What a nanobody needs to hold an RCK C-terminal domain: a walk through one design, swap by swap

The target, an RCK C-terminal domain-containing protein from Pedobacter (possibly one domain of a longer chain): MEKQLAKYGVPAEGIVTKLYIQRNRNSQTPYAIFTYKLNNKIWMQEVINTNSSLQVGDTLMLLCAKTDPEIFKIE
The starting binder, a nanobody of 122 residues: QVQLVESGGGLVQPGGSLRLSCAASGFTISSFSMGWYRQAPGKQRELVARFFRNGDALYADSVKGRFTISGDNAKNTVYLQMNSLKPEDTAVYYCNARPIPALGGPSDEQYWGQGTQVTVSS

Modelled complex:
């Protein structure tokens, strides 16, 4: 949620670990799965890989809520 | 309107099993990041499991190897299979849904179900 990010947001580095394409009839949507470390734990999330621009090993700059690292924003 | 309805909670003895269901409406689960959280009395809500498009999942360390998250796109339902239950698993379990962001996109609001009680007791 935006309020938690504004109040408790800390920077984190996401690392792309997997790429995935979801096919739906006449369309294909590329996704990336990435991980980041926060609060002594590894977290995972996914993002739409717009224009297939991400590769495994690429980094993402994140803002994550320290109080709930599952709440994030890609910067 | 987005709605998440959990079911399948109850009272179970230690070592038992339960399967939770989260029926979604107002969106398709294949377009959202789906997860389960839990909250015990007096404690903060914690992530239990998160399900990803490719079938991968993230689990809390405390449930890894015992719980399995899964989805059924045809029924628009997400499940949490809970095996080898312990008293420490006692909590209200909540289904969570988040839109999947695009690169450079804003954070969107997340959605919660009303919760289902799981009690593990002798």
């Amino acid at each position: 949620m935006e309020k938690q990010l504004a109040k408790y947001g800390v920077p984190a580095e996401g690392i792309v670990t997997k790429l995935y394409i979801q096919r739906n009839r006449n369309s294909q949507t590329p996704y990336a799965i990435f991980t980041y470390k926060l609060n002594n734990k590894i977290w995972m999330q996914e993002v739409i890989n717009t224009n297939s621009s991400l590769q495994v090993g690429d980094t993402l700059m994140l803002l994550c809520a320290k109080t709930d690292p599952e709440i994030f924003k890609i910067e | 309107q987005v709605q998440l309805v959990e079911s399948g909670g109850g009272l179970v003895q230690p070592g038992g099993s339960l399967r939770l269901s989260c029926a979604a409406s107002g969106f398709t689960i294949s377009s959202f990041s789906m997860g389960w959280y839990r909250q015990a009395p007096g404690k903060q809500r914690e992530l239990v499991a998160r399900f990803f498009r490719n079938g991968d999942a993230l689990y809390a360390d405390s449930v890894k190897g015992r719980f399995t998250i899964s989805g059924d796109n045809a029924k628009n339902t997400v499940y949490l299979q809970m095996n080898s239950l312990k008293p420490e698993d006692t909590a209200v379990y909540y289904c969570n849904a988040r839109p999947i962001p695009a690169l450079g996109g804003p954070s969107d609001e997340q959605y919660w179900g009303q919760g289902t009680q799981v009690t593990v007791s002798s």

Residue numbers run sequentially along each chain as shown, so the nanobody's do not follow an antibody numbering scheme. Everything below, structures and outcomes alike, is computed: none of these binders has been made or tested, and every effect on binding is a prediction.

The site on the target is mostly strand. One stretch runs from Trp43 to Ile48, with Lys18, Tyr20 and Tyr31 on strands nearby, Glu70 and Leu54 in loops, and Phe72 on a further strand. It mixes greasy patches with charge: Glu46 and Glu70 are acidic, Lys18 is basic.

In the starting model, the binder's CDR2 supplies Phe52, which lies over Met44, Gln45 and Glu46; Leu58, against Trp43 and Met44; Arg50, in a salt bridge with Glu70; and Asp56, in a salt bridge with Lys18. Arg53 adds backbone hydrogen bonds to Tyr20 and Glu46. From CDR3, Arg98 also pairs with Glu70, Ile100 sits against Tyr31, Glu46 and Val47, Pro101 shares a backbone-to-backbone hydrogen bond with Ile48, and Leu103 touches Val47 and Leu54. The framework residues Tyr37 and Leu47 reach Glu70 as well. Each mutant below is built on the running best, which at first is this starting binder.

How would you characterise the impact of Ile100Ala on the bound state? It is predicted to be strongly destabilised, so the running best keeps Ile100. This CDR3 side chain rests on the target's Tyr31, Glu46 and Val47. Ala100 still meets all three, but with a much smaller side chain, and that loss of greasy surface probably matters. Elsewhere in the model, Arg50 loses its salt bridge with Glu70.

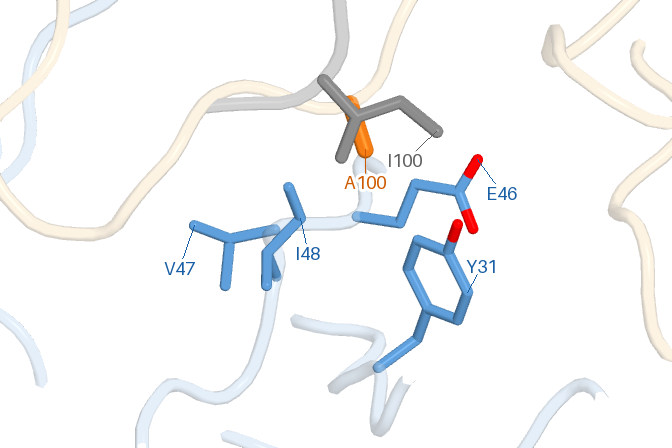
Close-up of Ile100Ala, with the old side chain in gray, the new one in orange and the target's Tyr31, Glu46, Val47 and Ile48 in blue. The close-ups each come from a single predicted structure, whose polar contacts are dashed; a bond that most other predictions lack is treated as absent in the text.

Would Phe52Trp leave the binder binding the target any differently from the running best? Yes, much more weakly, by prediction, and Phe52 stays. In CDR2, Phe52 covers the target's Met44, Gln45 and Glu46. For Trp52 the model gives no dependable placement, so there are no new contacts to read. One inference is that the larger ring system does not fit where Phe does.

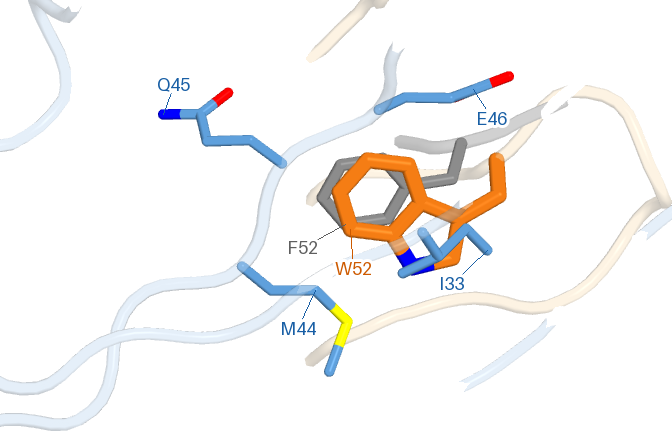
Close-up of Phe52Trp, with the target's Ile33, Met44, Gln45 and Glu46.

If you have time, could you check for me whether Ile100Tyr gives the target a stronger partner than the running best? No, a much weaker one is predicted, and Ile100 is retained. This is the same CDR3 position as in the first mutant, now made larger and aromatic instead of smaller. The pose cannot be trusted, so the contacts explain nothing here. Since both a small and a bulky replacement fare badly, the spot beside Tyr31, Glu46 and Val47 may suit a mid-sized aliphatic side chain.

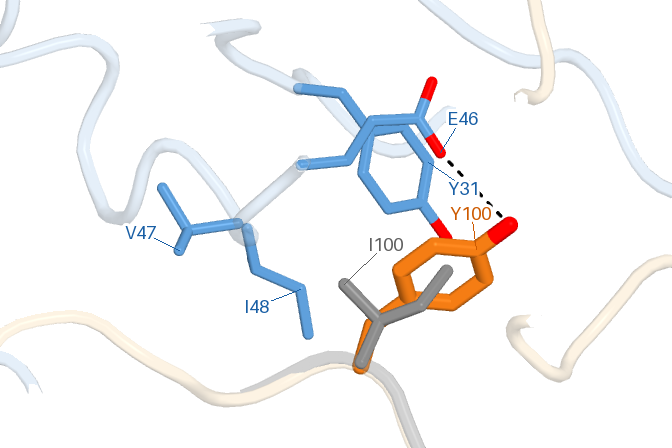
Close-up of Ile100Tyr, with the target's Tyr31, Glu46, Val47 and Ile48.

How would you characterise the impact of Asn54Asp + Leu58Ser on the bound state? It is predicted to be destabilised, and neither swap is carried forward. Both positions are in CDR2. Asn54 touches the target's Tyr20; Asp54 keeps that contact and adds a salt bridge with Lys18, which Asp56 already engages. Leu58 lies against Trp43 and Met44, while Ser58 keeps only Met44. A small polar side chain offers little to a greasy patch, which may outweigh the added charge pair, though the two swaps are not separated here.

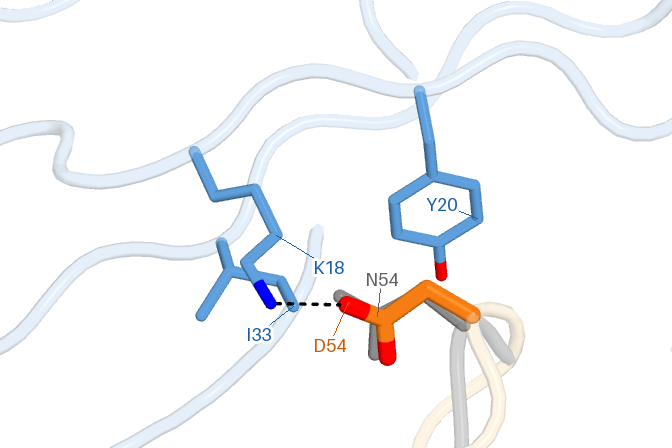
Close-up of Asn54Asp, with the target's Lys18, Tyr20 and Ile33.

Would Ala57Trp + Leu103Ile leave the binder binding the target any differently from the running best? Yes, far more weakly, according to the prediction, so both original residues remain. Residue 57, in CDR2, has no steady contact with the target either as Ala or as Trp. In CDR3, Leu103 touches Val47 and Leu54, whereas Ile103 touches Asn49 and Leu54. Ser33 gains a hydrogen bond to Glu46, but Arg50 loses its salt bridge with Glu70 and Leu47 its contact there. Weaker hold on Glu70 may contribute; which swap is responsible stays open.

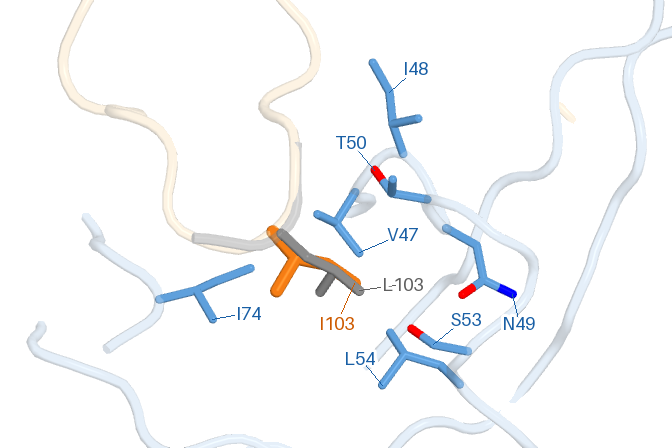
Close-up of Leu103Ile, with the target's Val47, Ile48, Asn49, Thr50, Ser53, Leu54 and Ile74.

If you have time, could you check for me whether Leu103Gln gives the target a stronger partner than the running best? No, an essentially equivalent one is expected, and Leu103 stays in place. Gln103 gives up Val47 but keeps Leu54 and gains a hydrogen bond to Ser53. Arg98 also picks up a salt bridge with Asp68, while Arg53 loses its packing on Glu46 and Gln110 its contact with Met1. The polar side chain has a polar partner within reach, so gains and losses plausibly balance.

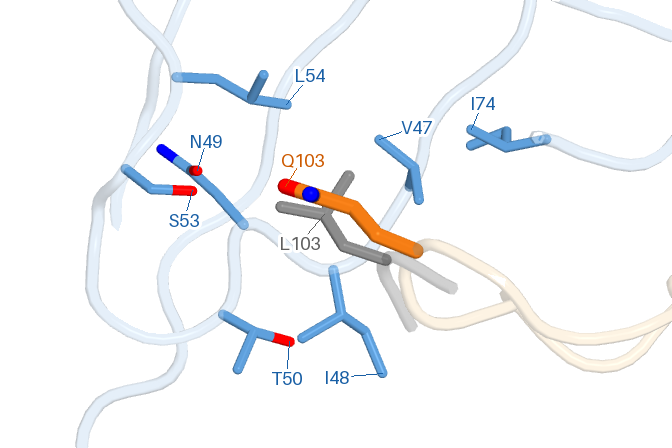
Close-up of Leu103Gln, with the target's Val47, Ile48, Asn49, Thr50, Ser53, Leu54 and Ile74.

How would you characterise the impact of Leu58Tyr + Arg98Ile on the bound state? It is predicted to be strongly destabilised, and the running best is unchanged. Leu58 is the CDR2 residue over Trp43 and Met44; Arg98, in CDR3, makes a salt bridge with Glu70 and a hydrogen bond to that residue's backbone. Neither new side chain is placed reliably, so the model shows no replacement contacts. Ile98 has no charge to offer Glu70, a likely cost, but the pair cannot be split.

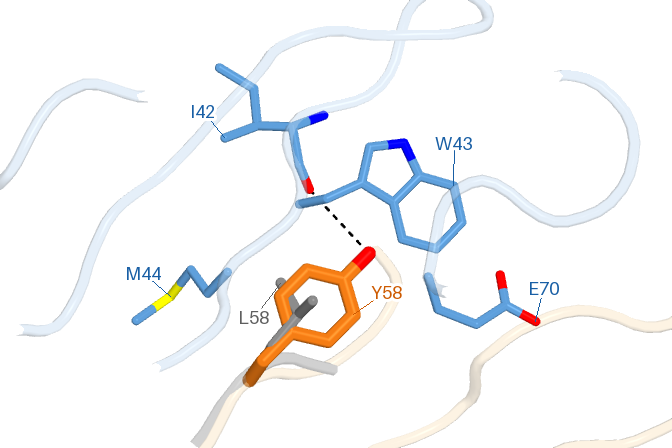
Close-up of Leu58Tyr, with the target's Ile42, Trp43, Met44 and Glu70.

Would Arg98Lys leave the binder binding the target any differently from the running best? No, essentially no differently, as far as the prediction goes, and Arg98 stays. Lys98 keeps the hydrogen bond to the backbone of Glu70 and gains one to Gln45, though the salt bridge with Glu70 is no longer seen. Arg53 also loses its contacts with Glu46. Lys has the same positive charge as Arg, which may be why the swap is tolerated beside an acidic residue.

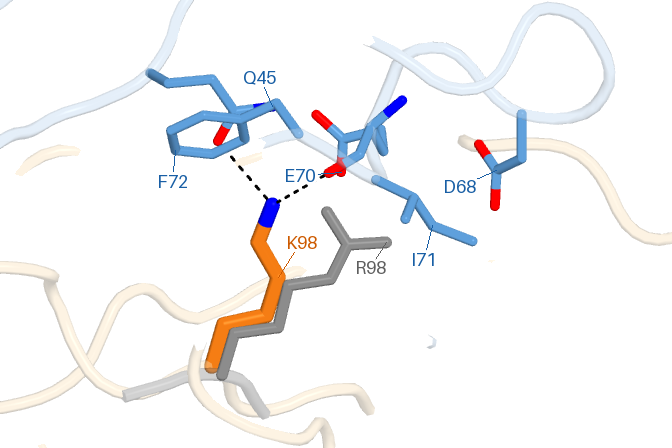
Close-up of Arg98Lys, with the target's Gln45, Asp68, Glu70, Ile71 and Phe72.

If you have time, could you check for me whether Phe52Tyr + Gly104Leu gives the target a stronger partner than the running best? No, a far weaker one is predicted, and both swaps are dropped. On paper Tyr52 looks good: it keeps Met44, Gln45 and Glu46 and adds a hydrogen bond to the backbone of Met44. Leu104, in CDR3, makes no steady contact, where Gly104 only comes near Ile74. Leu58 loses Met44, but that seems too little to account for so large a drop. The contacts do not explain this result.

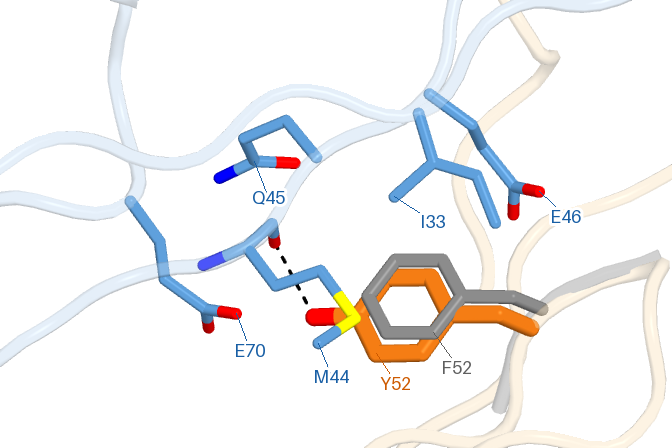
Close-up of Phe52Tyr, with the target's Ile33, Met44, Gln45, Glu46 and Glu70.

How would you characterise the impact of Ser107Thr + Asp108Glu on the bound state? It is predicted to be stabilised, and both swaps join the running best. These neighbours sit late in CDR3. Ser107 only comes close to the target's Glu2, Phe72 and Lys73; Thr107 packs against Glu2 and hydrogen-bonds to it. Asp108 has no steady contact, and Glu108 just approaches Met1. Arg53 loses its packing on Tyr31 and Glu46. Thr's extra methyl group may help it settle against the target, but the gain belongs to the pair.

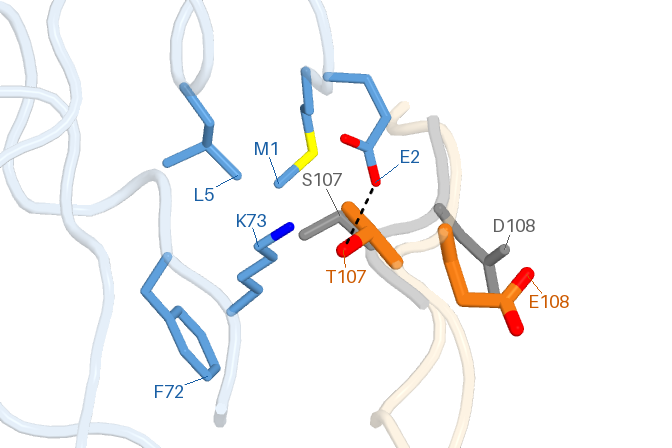
Close-up of Ser107Thr + Asp108Glu, with the target's Met1, Glu2, Leu5, Phe72 and Lys73.

Would Ser33Asp + Leu103Arg leave the binder binding the target any differently from the running best? Yes, far more weakly, in the model's estimate, so Ser33 and Leu103 stay. Ser33, in CDR1, lies near Glu46 without a firm contact; Asp33 puts a second negative charge there, which probably repels. In the new running best, Leu103 makes backbone hydrogen bonds to Ile48 and Thr50 and packs on Leu54 and Ile74, while Arg103 keeps only Leu54. Arg53 gains a salt bridge with Glu46, yet Arg50 loses its contact with Glu70. The two swaps' shares cannot be told apart.

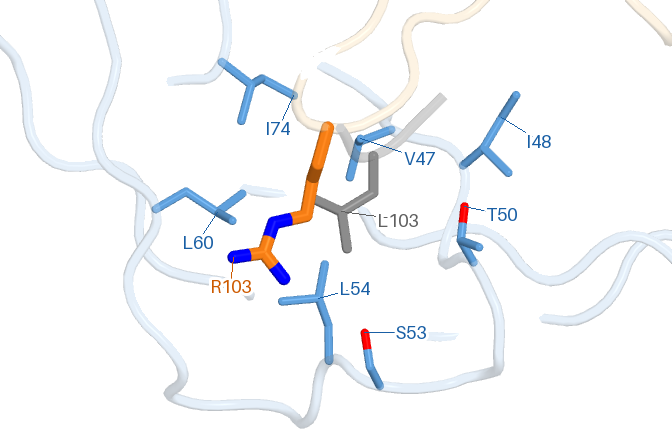
Close-up of Leu103Arg, with the target's Val47, Ile48, Thr50, Ser53, Leu54, Leu60 and Ile74.

If you have time, could you check for me whether Leu58Asp gives the target a stronger partner than the running best? No, a weaker one is predicted, and Leu58 is kept. Here the CDR2 position is tested alone. Asp58 still touches Met44 but loses Trp43, and a charged side chain is a poor match for that greasy surface. Contacts also go elsewhere: Tyr37 with Glu70, the backbone of Arg53 with Glu46, and Thr107 with Glu2.

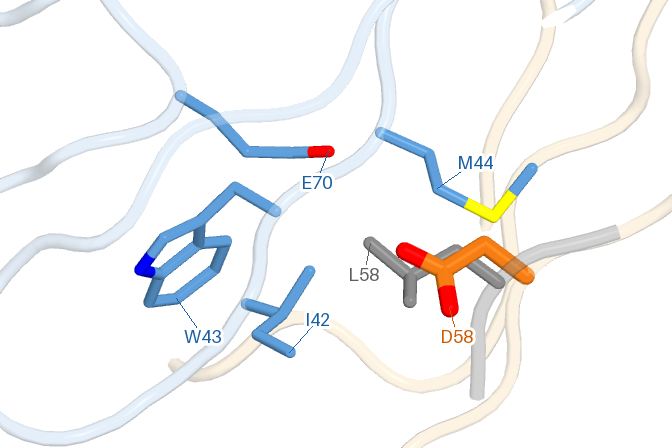
Close-up of Leu58Asp, with the target's Ile42, Trp43, Met44 and Glu70.

How would you characterise the impact of Ser33Glu + Thr107Ser on the bound state? It is predicted to be strongly destabilised, and the running best holds on to Ser33 and Thr107. The first swap again brings an acid towards Glu46; the second undoes one of the changes adopted earlier, at the residue that bonds to Glu2. The model cannot settle either side chain, so no contacts can be compared. Repulsion between Glu33 and Glu46 is a reasonable suspicion, but not one this pair can prove.

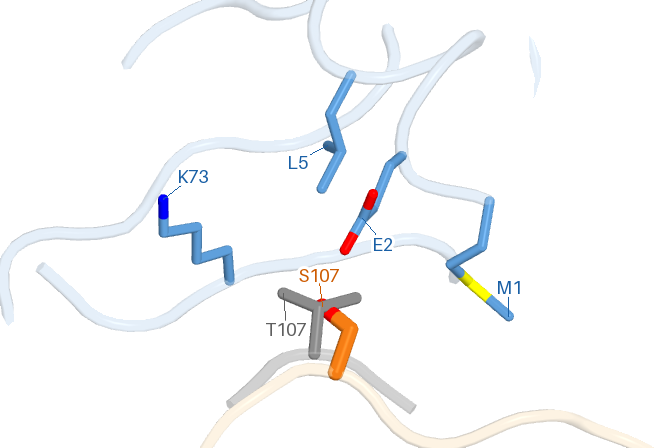
Close-up of Thr107Ser, with the target's Met1, Glu2, Leu5 and Lys73.

Would Leu103Asp + Thr107Trp leave the binder binding the target any differently from the running best? Yes, more weakly, the prediction says, and neither swap is kept. Asp103 merely approaches Ile48 and Thr50, without the backbone hydrogen bonds or the greasy contacts of Leu103. Trp107 packs against Met1 and Ile71 but gives up the hydrogen bond to Glu2. Arg53 regains Tyr31 and Glu46, while Tyr37 and Arg50 lose Glu70. An acid in place of Leu beside Leu54 and Ile74 is probably unfavourable, though Trp107 may share the blame.

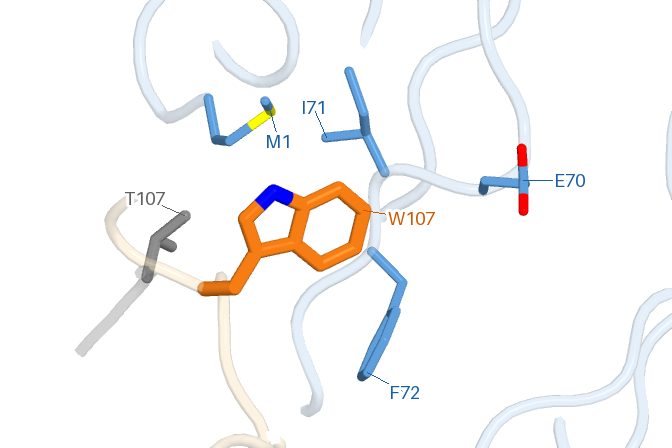
Close-up of Thr107Trp, the old binder laid onto the new pose, with the target's Met1, Glu70, Ile71 and Phe72.

If you have time, could you check for me whether Ser33Arg gives the target a stronger partner than the running best? Yes, a stronger partner is predicted, and Arg33 is carried forward. Where Ser33 only came near Glu46, Arg33 packs on it and hydrogen-bonds to Gln45. The positive charge beside an acid is the likely attraction. Arg53 also gains a hydrogen bond to Tyr31, and Thr107 one to the backbone of Phe72, while Tyr37 and Arg50 lose packing on Glu70 and the backbone of Arg53 lets go of Tyr20.

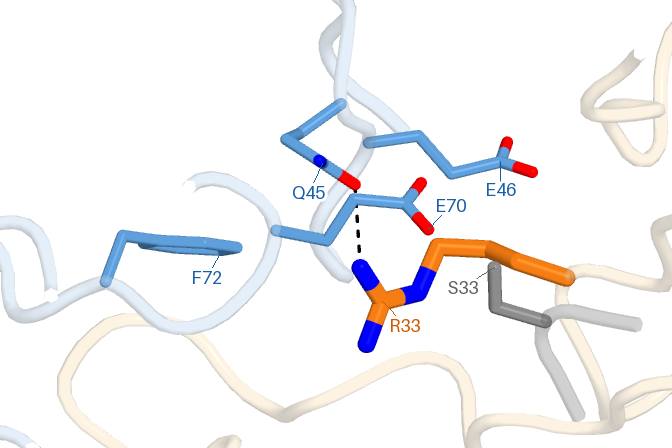
Close-up of Ser33Arg, with the target's Gln45, Glu46, Glu70 and Phe72.

How would you characterise the impact of Arg33Tyr on the bound state? It is predicted to be strongly destabilised, so Arg33 remains. Tyr33 carries no positive charge to set against Glu46, which may be the main loss. The model offers no trustworthy position for it, so whether it finds other contacts is unknown.

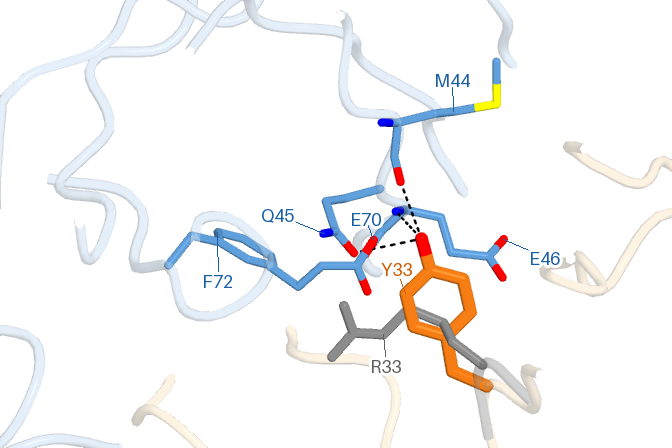
Close-up of Arg33Tyr, with the target's Met44, Gln45, Glu46, Glu70 and Phe72.

The overall best is therefore the starting nanobody with Ser33Arg, Ser107Thr and Asp108Glu, and it is predicted to bind far better than the start: QVQLVESGGGLVQPGGSLRLSCAASGFTISSFRMGWYRQAPGKQRELVARFFRNGDALYADSVKGRFTISGDNAKNTVYLQMNSLKPEDTAVYYCNARPIPALGGPTEEQYWGQGTQVTVSS

In its model, Glu108 now packs on Lys3, Gln4 and Ile71 and hydrogen-bonds to the backbone of Gln4 and Leu5, and Arg98 forms salt bridges with both Asp68 and Glu70.

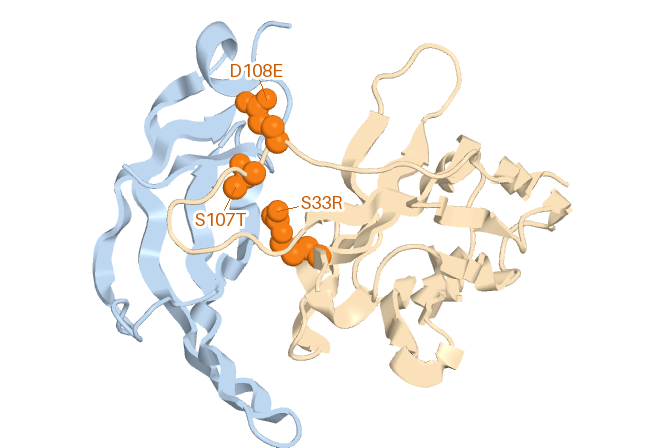
The whole final complex, target in pale blue and binder in pale orange, with the side chains that differ from the start as orange spheres.

So what does this target want from a binder? The predictions favor positive charge facing its acids: Arg at 33 near Glu46, and Arg or Lys at 98 near Glu70. Acids at 33 appear only in losing pairs, so they are best avoided but not proven harmful alone. Over the greasy strand, the predictions favor Leu at 58, where Asp alone is worse and the Ser and Tyr pairs also lose; Ile at 100, where neither Ala nor Tyr will do; and Phe at 52, where Trp fails alone and Tyr fails alongside a second swap. Position 103 accepts Leu or Gln about equally, while Ile, Arg and Asp there lose only in company. Thr107 with Glu108 is favored as a pair, with the credit undivided. Arg50, Arg53, Asp56 and Pro101 carry contacts too, but they were never varied, so keeping them is the cautious choice rather than a tested one.